Interviewer: How does a helical minibinder cover a surface where greasy side chains lie among positive charges and exposed backbone? That is the problem at this site on the UPF0303 protein Ping_1243 from Psychromonas ingrahamii.

The target: MNEEYSLQDLLGQESELQFAFFNNQTAWKLGCQLKKIAEDNSTLVAIEVYAFSQTLFSYAMSGTQLDNQIWIKRKRQTVLRFGHSSYYIGQYNKAKNREFEQQVHINADDYCAHGGAFPIRIKKCGLVGVVTVSGLPQREDHQMVIDALTDLIKSVQKS

The starting binder: GNEDDEEDAREAAAEMREFLANLKEIKREAKDPELKKQLLQLIKEMKVLMKETKAAGLDEKAGQRLQEVRFDIKGRFNVVEEKVEEEKAAN

Folding the sequences together gives this model.
């Protein structure tokens, strides 16, 4: 089986997974949800919730390493620069028959287009931050973030 | 390439215009003069930021710095908006 998500599916996630409100308490809950999912799945990840130009949650599960923090920074910077999930950016470039990090205007030390980072958007404010996971294959890093966002938005933003 | 950055810049500009409109709407709704004053300051800062962002074009380093300023404005707005909503809920 090839990829489960089309480019349109990935953009749909970004449109659907937006917050009515997002503050420091929301960031804490999101980080804790990610930690719980990782623990429940017996997986090891590093987690960051970055918003309003601040790190609002940071946790490195025992067994993760410096490389996970480097991946978090590179994934976050990609989302901040291009306004889309790091998984989308990777798939978008693959669809154009090119590697994101091999382009002249992309410094591979600072950016990467691997799944695990997702834009935090407030419906009436737009982009305010990024939630990032590093430690699993990129599809699984991305899915963990999507699952946590879905659960949190469903639990705190009932229609 | 640079075409992707240009498209992202246009999307960010549209988002900033929409946010500025929301800032103005919340200012109209606020009753507390101190909240109105804070919102007016944020509106002024956002207008300056939008001009500076346009002037910076696709400069990556300037863009990063200006985005950090934008996020600061959004964070300060978030706090003020919550107070305006509490004001409205109190009648």
């Amino acid at each position: 089986m090839n990829e489960e998500y089309s480019l349109q599916d990935l953009l749909g996630q970004e449109s659907e997974l937006q917050f009515a409100f997002f503050n420091n308490q929301t960031a804490w809950k999101l980080g804790c949800q990610l930690k719980k999912i990782a623990e429940d799945n017996s997986t090891l990840v590093a987690i960051e919730v970055y918003a309003f130009s601040q790190t609002l949650f940071s946790y490195a599960m025992s067994g993760t390493q410096l490389d996970n923090q480097i991946w978090i920074k590179r994934k976050r910077q990609t989302v901040l620069r291009f306004g889309h999930s790091s998984y989308y950016i990777g798939q978008y470039n693959k669809a154009k028959n090119r590697e994101f990090e091999q382009q002249v205007h992309i410094n591979a030390d600072d950016y990467c287009a691997h799944g695990g980072a997702f834009p935090i958007r407030i419906k009436k404010c737009g982009l305010v931050g990024v939630v990032t996971v590093s430690g699993l294959p990129q599809r699984e890093d991305h899915q963990m973030v999507i699952d946590a966002l879905t659960d949190l938005i469903k639990s705190v933003q009932k229609s | 390439g640079n075409e992707d950055d240009e498209e992202d810049a246009r999307e960010a500009a549209a988002e900033m215009r929409e946010f500025l409109a929301n800032l103005k709407e919340i200012k109209r709704e606020a009753k507390d003069p101190e909240l109105k004053k804070q919102l007016l300051q944020l509106i002024k800062e956002m207008k300056v930021l939008m001009k500076e962002t346009k002037a910076a074009g696709l400069d990556e380093k300037a863009g990063q710095r200006l985005q950090e300023v934008r996020f600061d404005i959004k964070g300060r707005f978030n706090v003020v908006e919550e107070k305006v909503e509490e004001e409205k809920a109190a009648n």

Designer: The binder faces it with helices 1 and 3. Every structure here is computed, and every outcome is inferred from those models, with nothing measured. Each round is compared with the reference, the best design so far.

Interviewer: What happens with E to L at binder position 60 and E to F at position 81?

Designer: The pair is predicted to be helpful and becomes the reference. L60 rests against target R81, giving up a salt bridge there and a hydrogen bond to target Y111. F81 reaches target K124, where glutamate had no lasting partner. Either new contact could explain the gain.

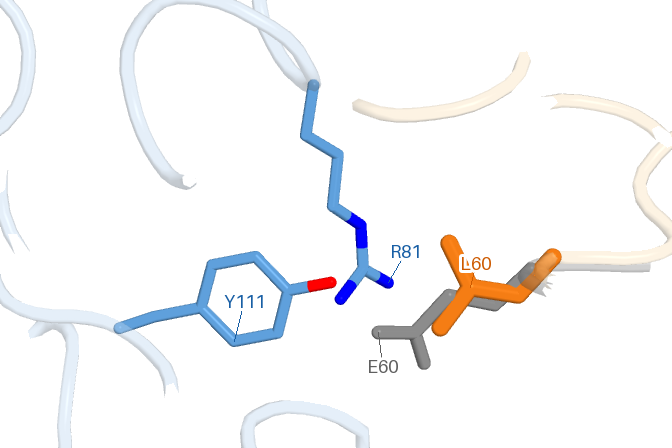
E to L at position 60 near target R81 and Y111, with the old side chain gray, the new one orange and target residues blue. These views use one predicted model apiece and draw its polar contacts as dashes; only those that persist from model to model count as bonds in the text.

Interviewer: And G to S at position 1, G to R at position 75 and F to V at position 81?

Designer: These are predicted to be helpful, and all carry forward. Position 1 loses a backbone hydrogen bond to target H105, and position 81 leaves target K124. But R75 lies against target F52, which glycine only grazed, plausibly outweighing those losses.

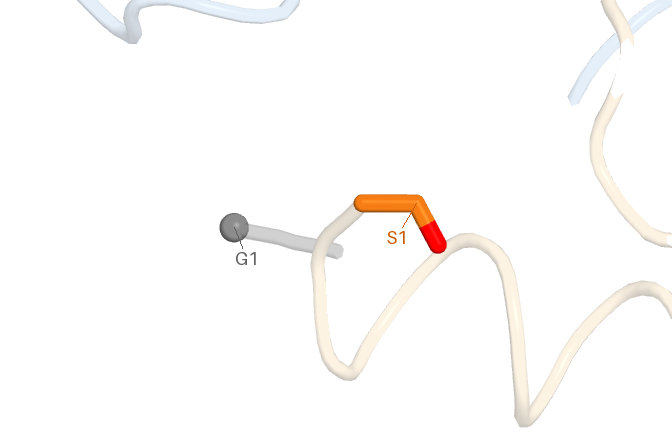
G to S at position 1, with the old binder laid onto the new pose and no target residue close enough to draw.

Interviewer: What about Q to L at position 67 with R to Y at position 75?

Designer: They are predicted to be harmless, without improving on the reference, which stays. L67 still touches target L80 but cannot hydrogen-bond to its backbone. Tyrosine covers target F52 as arginine does.

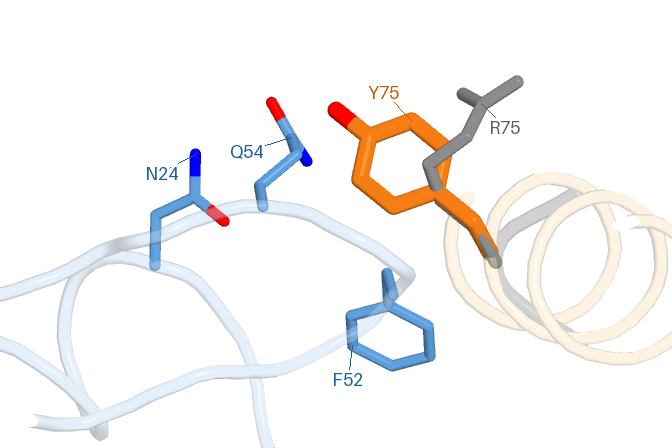
R to Y at position 75, with target N24, F52 and Q54.

Interviewer: N to L at position 2, plus E to S at position 11?

Designer: That is also predicted to be harmless, leaving the reference unchanged. Hydrogen bonds to target H105 and H84 disappear, while binder S1 gains one to target Q103. The lost bonds seem dispensable or replaceable.

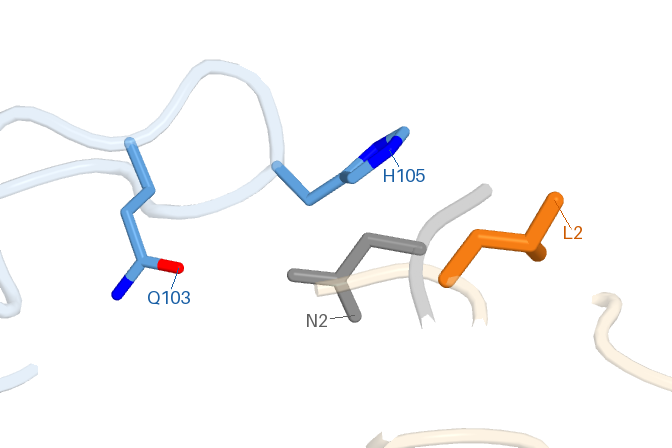
N to L at position 2, beside target Q103 and H105.

Interviewer: How do D to I at position 8 and E to D at position 15 fare?

Designer: The prediction is harmless, so the reference holds. I8 keeps contact with target F82. The shorter D15 no longer reaches target G126 or the L127 backbone, but retains the salt bridge to R121, which may be what matters.

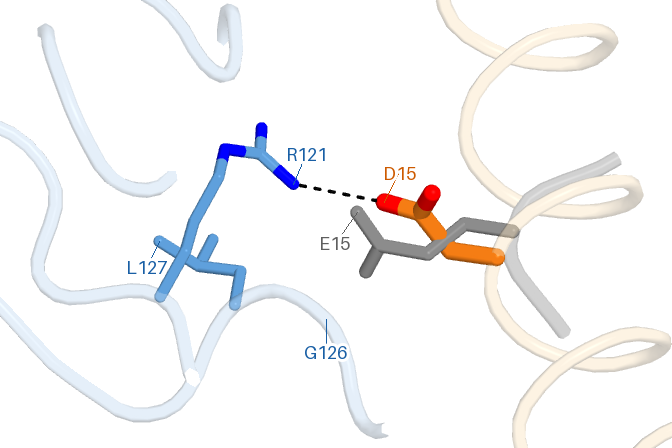
E to D at position 15, with target R121, G126 and L127.

Interviewer: D to S at position 5 and F to Y at position 71?

Designer: This round is predicted to be severely harmful. S5 drops the salt bridge to target R81. Y71 still meets target F52, L80 and V128 but loses L127, and binder E15 loses its bridge to target R121. The added hydroxyl may fit this greasy patch poorly, though either mutation could be responsible.

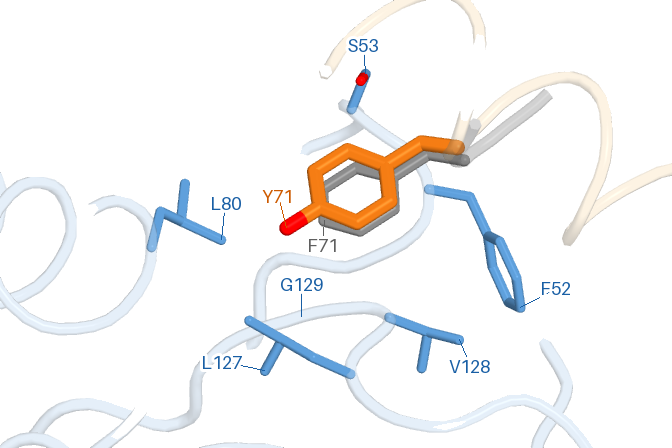
F to Y at position 71, among target F52, L80, L127 and V128.

Interviewer: What of E to W at position 3 with F to Y at position 19?

Designer: Together they are predicted to be harmful. W3 moves from glutamate's faint contact with target K96 onto Y92, and Y19 stays against target C125. Binder N22 loses a backbone hydrogen bond, but that also happens in a harmless round, so the contacts leave this unexplained.

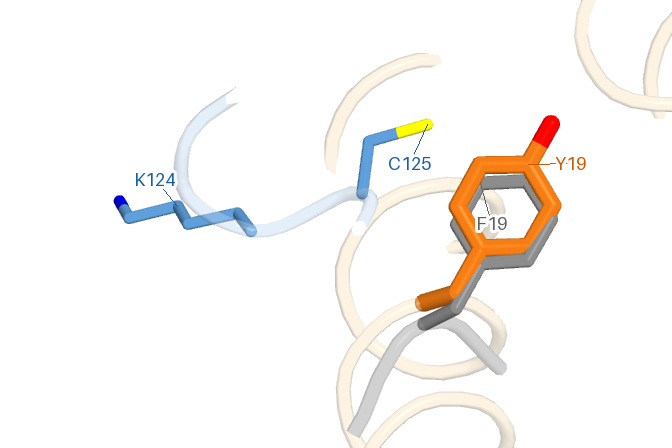
F to Y at position 19, near target K124 and C125.

Interviewer: And E to K at position 15 with L to E at position 60?

Designer: They are predicted to be harmful. K15 puts a positive charge beside target R121, probably turning attraction into repulsion. E60 regains its bonds to target R81 and Y111, but undoes part of a helpful round and may share the blame.

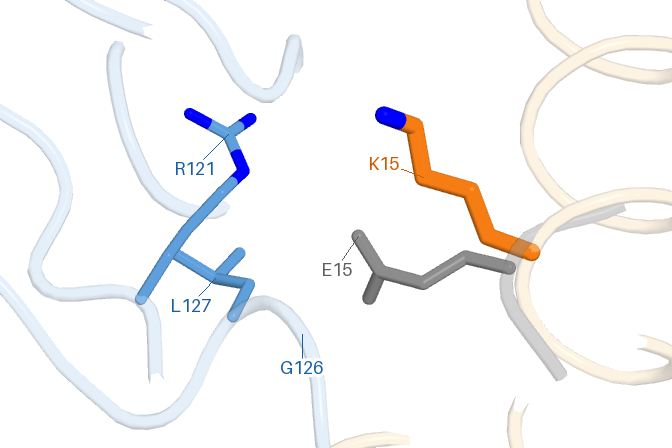
E to K at position 15, with target R121, G126 and L127.

Interviewer: Take N to Q at position 2, L to E at position 60 and K to W at position 74.

Designer: That combination is predicted to be very harmful. Q2 only brushes target H105, and E60 again bonds to target R81 and Y111. W74 lies against target F52, C125 and V128, but loses lysine's hydrogen bonds to the C125 and L127 backbone. Bulk may be a poor substitute for that amine, though its effect is not isolated.

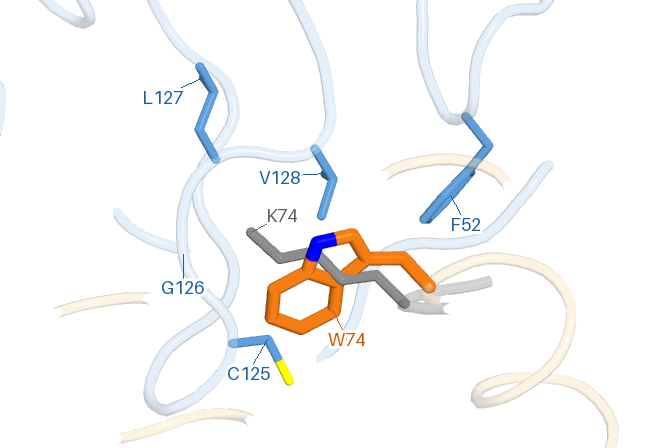
K to W at position 74, among target F52, C125, L127 and V128.

Interviewer: F to M at position 71, K to Y at position 74 and R to W at position 75?

Designer: The set is predicted to be harmful. M71 misses target L80, and Y74 forfeits lysine's backbone hydrogen bonds. W75 adds target N24 alongside F52, but the extra aromatic surface apparently fails to compensate.

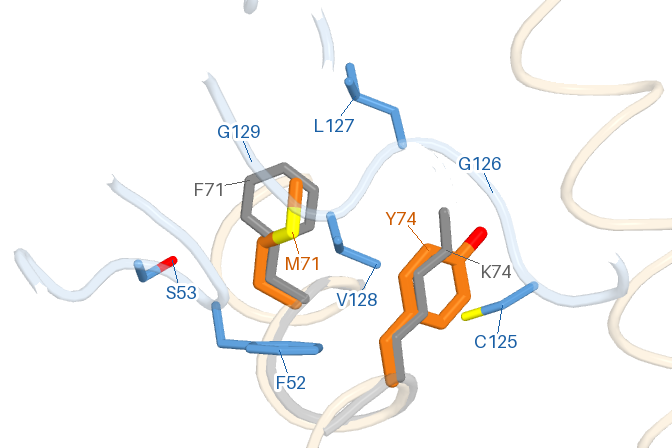
F to M at position 71 and K to Y at position 74, with target F52, C125, L127 and V128.

Interviewer: What follows from E to W at position 15 and F to N at position 71?

Designer: These are predicted to be harmful, and the binder shifts. W15 hydrogen-bonds to the target's C125 backbone but has no charge for R121. Small, polar N71 leaves the hydrophobic patch and merely skims target S53. Binder D4 also loses its bonds to target Y92 and R98, perhaps because of the shift.

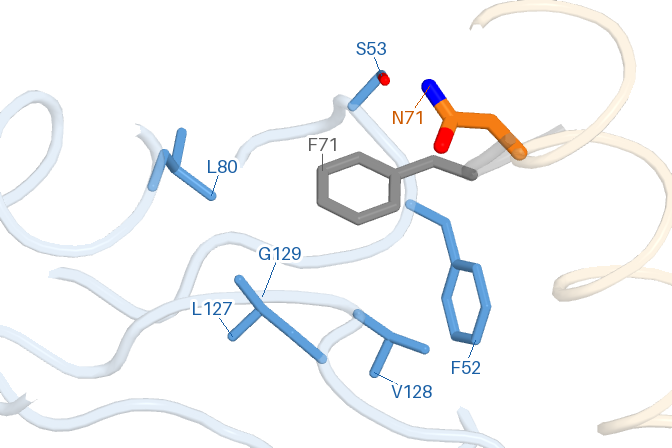
F to N at position 71, with target F52, S53, L80, L127 and V128.

Interviewer: How about D to Y at position 4, Q to S at position 67 and R to M at position 75?

Designer: They are predicted to be harmful by a wide margin. Y4 spreads over target F82, I89, Y92 and F100, but sacrifices the Y92 hydrogen bond and R98 salt bridge. S67 falls short of target L80, while M75 keeps target F52. Binder E15's salt bridge also goes, so lost polar pairing is a plausible cause.

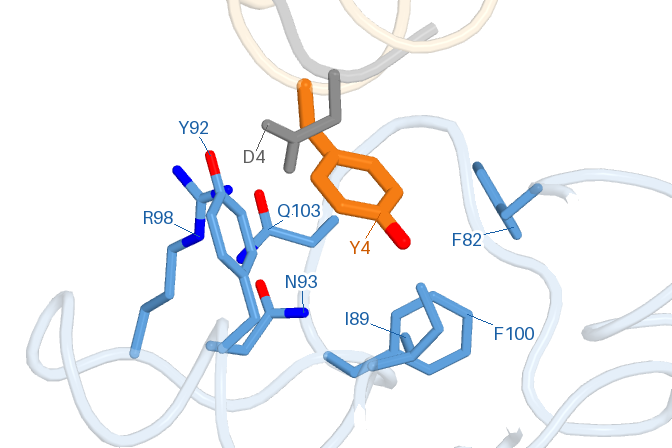
D to Y at position 4, among target F82, I89, Y92, R98 and F100.

Interviewer: D to A at position 8 and N to M at position 78?

Designer: This pair is predicted to be helpful and gives a new reference. A8 still touches target F82, without placing a charge against the ring. M78 trades a hydrogen bond to the target's F22 backbone for nonpolar contact with F21 and I122. That seems the likelier benefit, although the mutations arrive together.

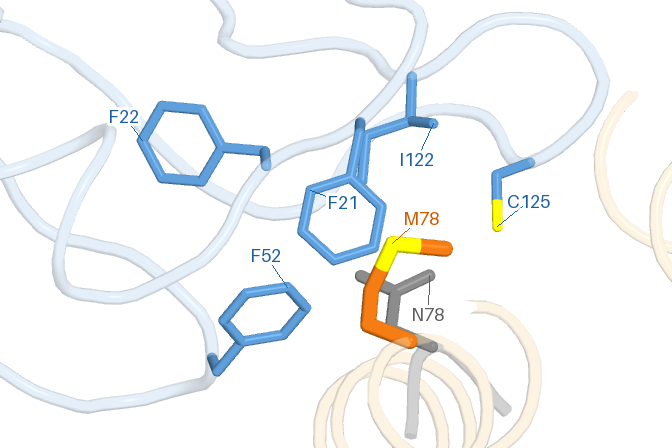
N to M at position 78, near target F21, F22 and I122.

Interviewer: And F to M at position 19 with M to L at position 78?

Designer: The swap is predicted to be harmless, and the reference stands. M19 maintains contact with target C125, while L78 keeps target I122 and exchanges F21 for F52. Both positions appear to accept other hydrophobic shapes.

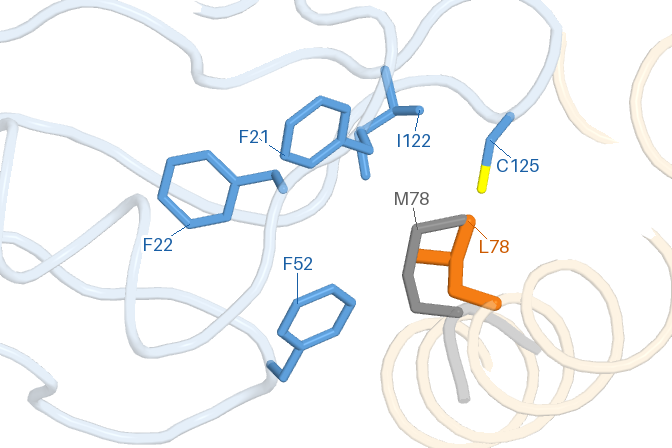
M to L at position 78, near target F21, F52 and I122.

Interviewer: What about A to Y at position 8 and E to D at position 15?

Designer: They are predicted to be harmless, but are not carried forward. Y8 extends from target F82 to R81 and G83 with no evident net benefit. D15 again preserves the salt bridge to target R121.

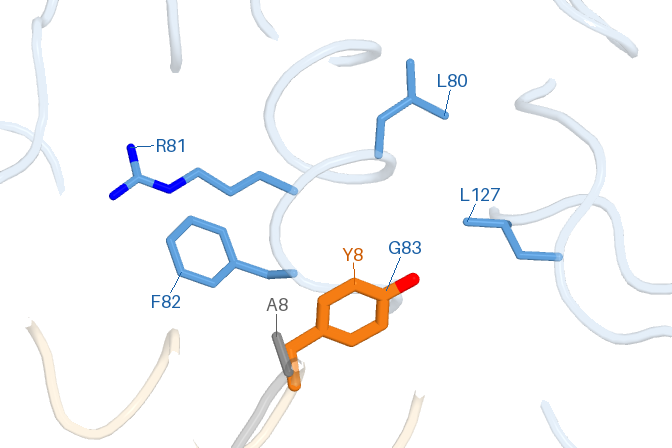
A to Y at position 8, beside target R81, F82 and G83.

Interviewer: D to L at position 5, F to Y at position 71 and M to F at position 78?

Designer: These mutations are predicted to be harmful. L5 exchanges the salt bridge to target R81 for contact with F82 and H105. F78 leaves target F21 for F52 and C125, keeping I122, and Y71 again misses target L127. Both rounds with Y71 also remove D5, so those effects cannot be separated.

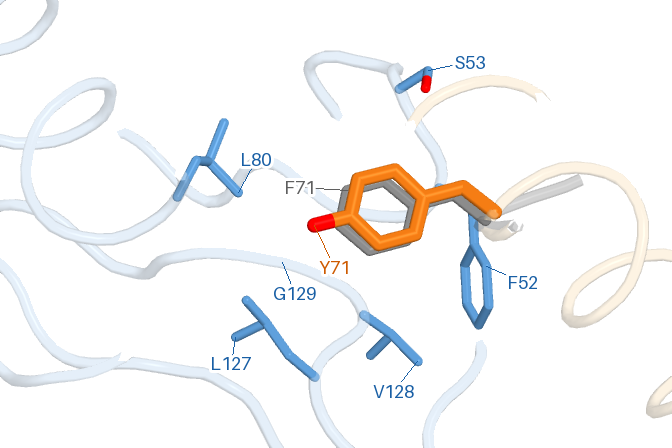
F to Y at position 71, with target F52, L80, L127 and V128.

Interviewer: Which design comes out best?

Designer: The reference carrying S1, A8, L60, R75, M78 and V81. It is predicted to be far better than the start, with a confidently modelled interface.

Its sequence: SNEDDEEAAREAAAEMREFLANLKEIKREAKDPELKKQLLQLIKEMKVLMKETKAAGLDLKAGQRLQEVRFDIKRRFMVVVEKVEEEKAAN

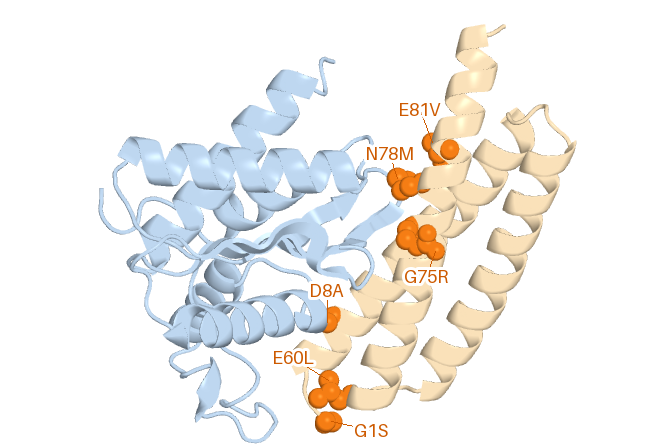
The whole final complex, with the target pale blue, the binder pale orange and side chains that differ from the start as orange spheres.

Interviewer: So what does this target want from a binder?

Designer: Since mutations come in groups, individual roles are inferences. On binder helix 3, the predictions favor phenylalanine at 71 against target F52, L80, L127 and V128, and lysine at 74 bonding to the backbone of C125 and L127. They also favor hydrophobic side chains at 60 and 78, and enough length at 75 to reach target F52.

On helix 1, they favor acids at 4, 5 and 15, facing target R98, R81 and R121 respectively, and a nonpolar residue at 19. Either acid serves at 15, and position 8 accepts small or large side chains. The predictions argue against removing those acids, replacing K74 with an aromatic, or making position 71 more polar.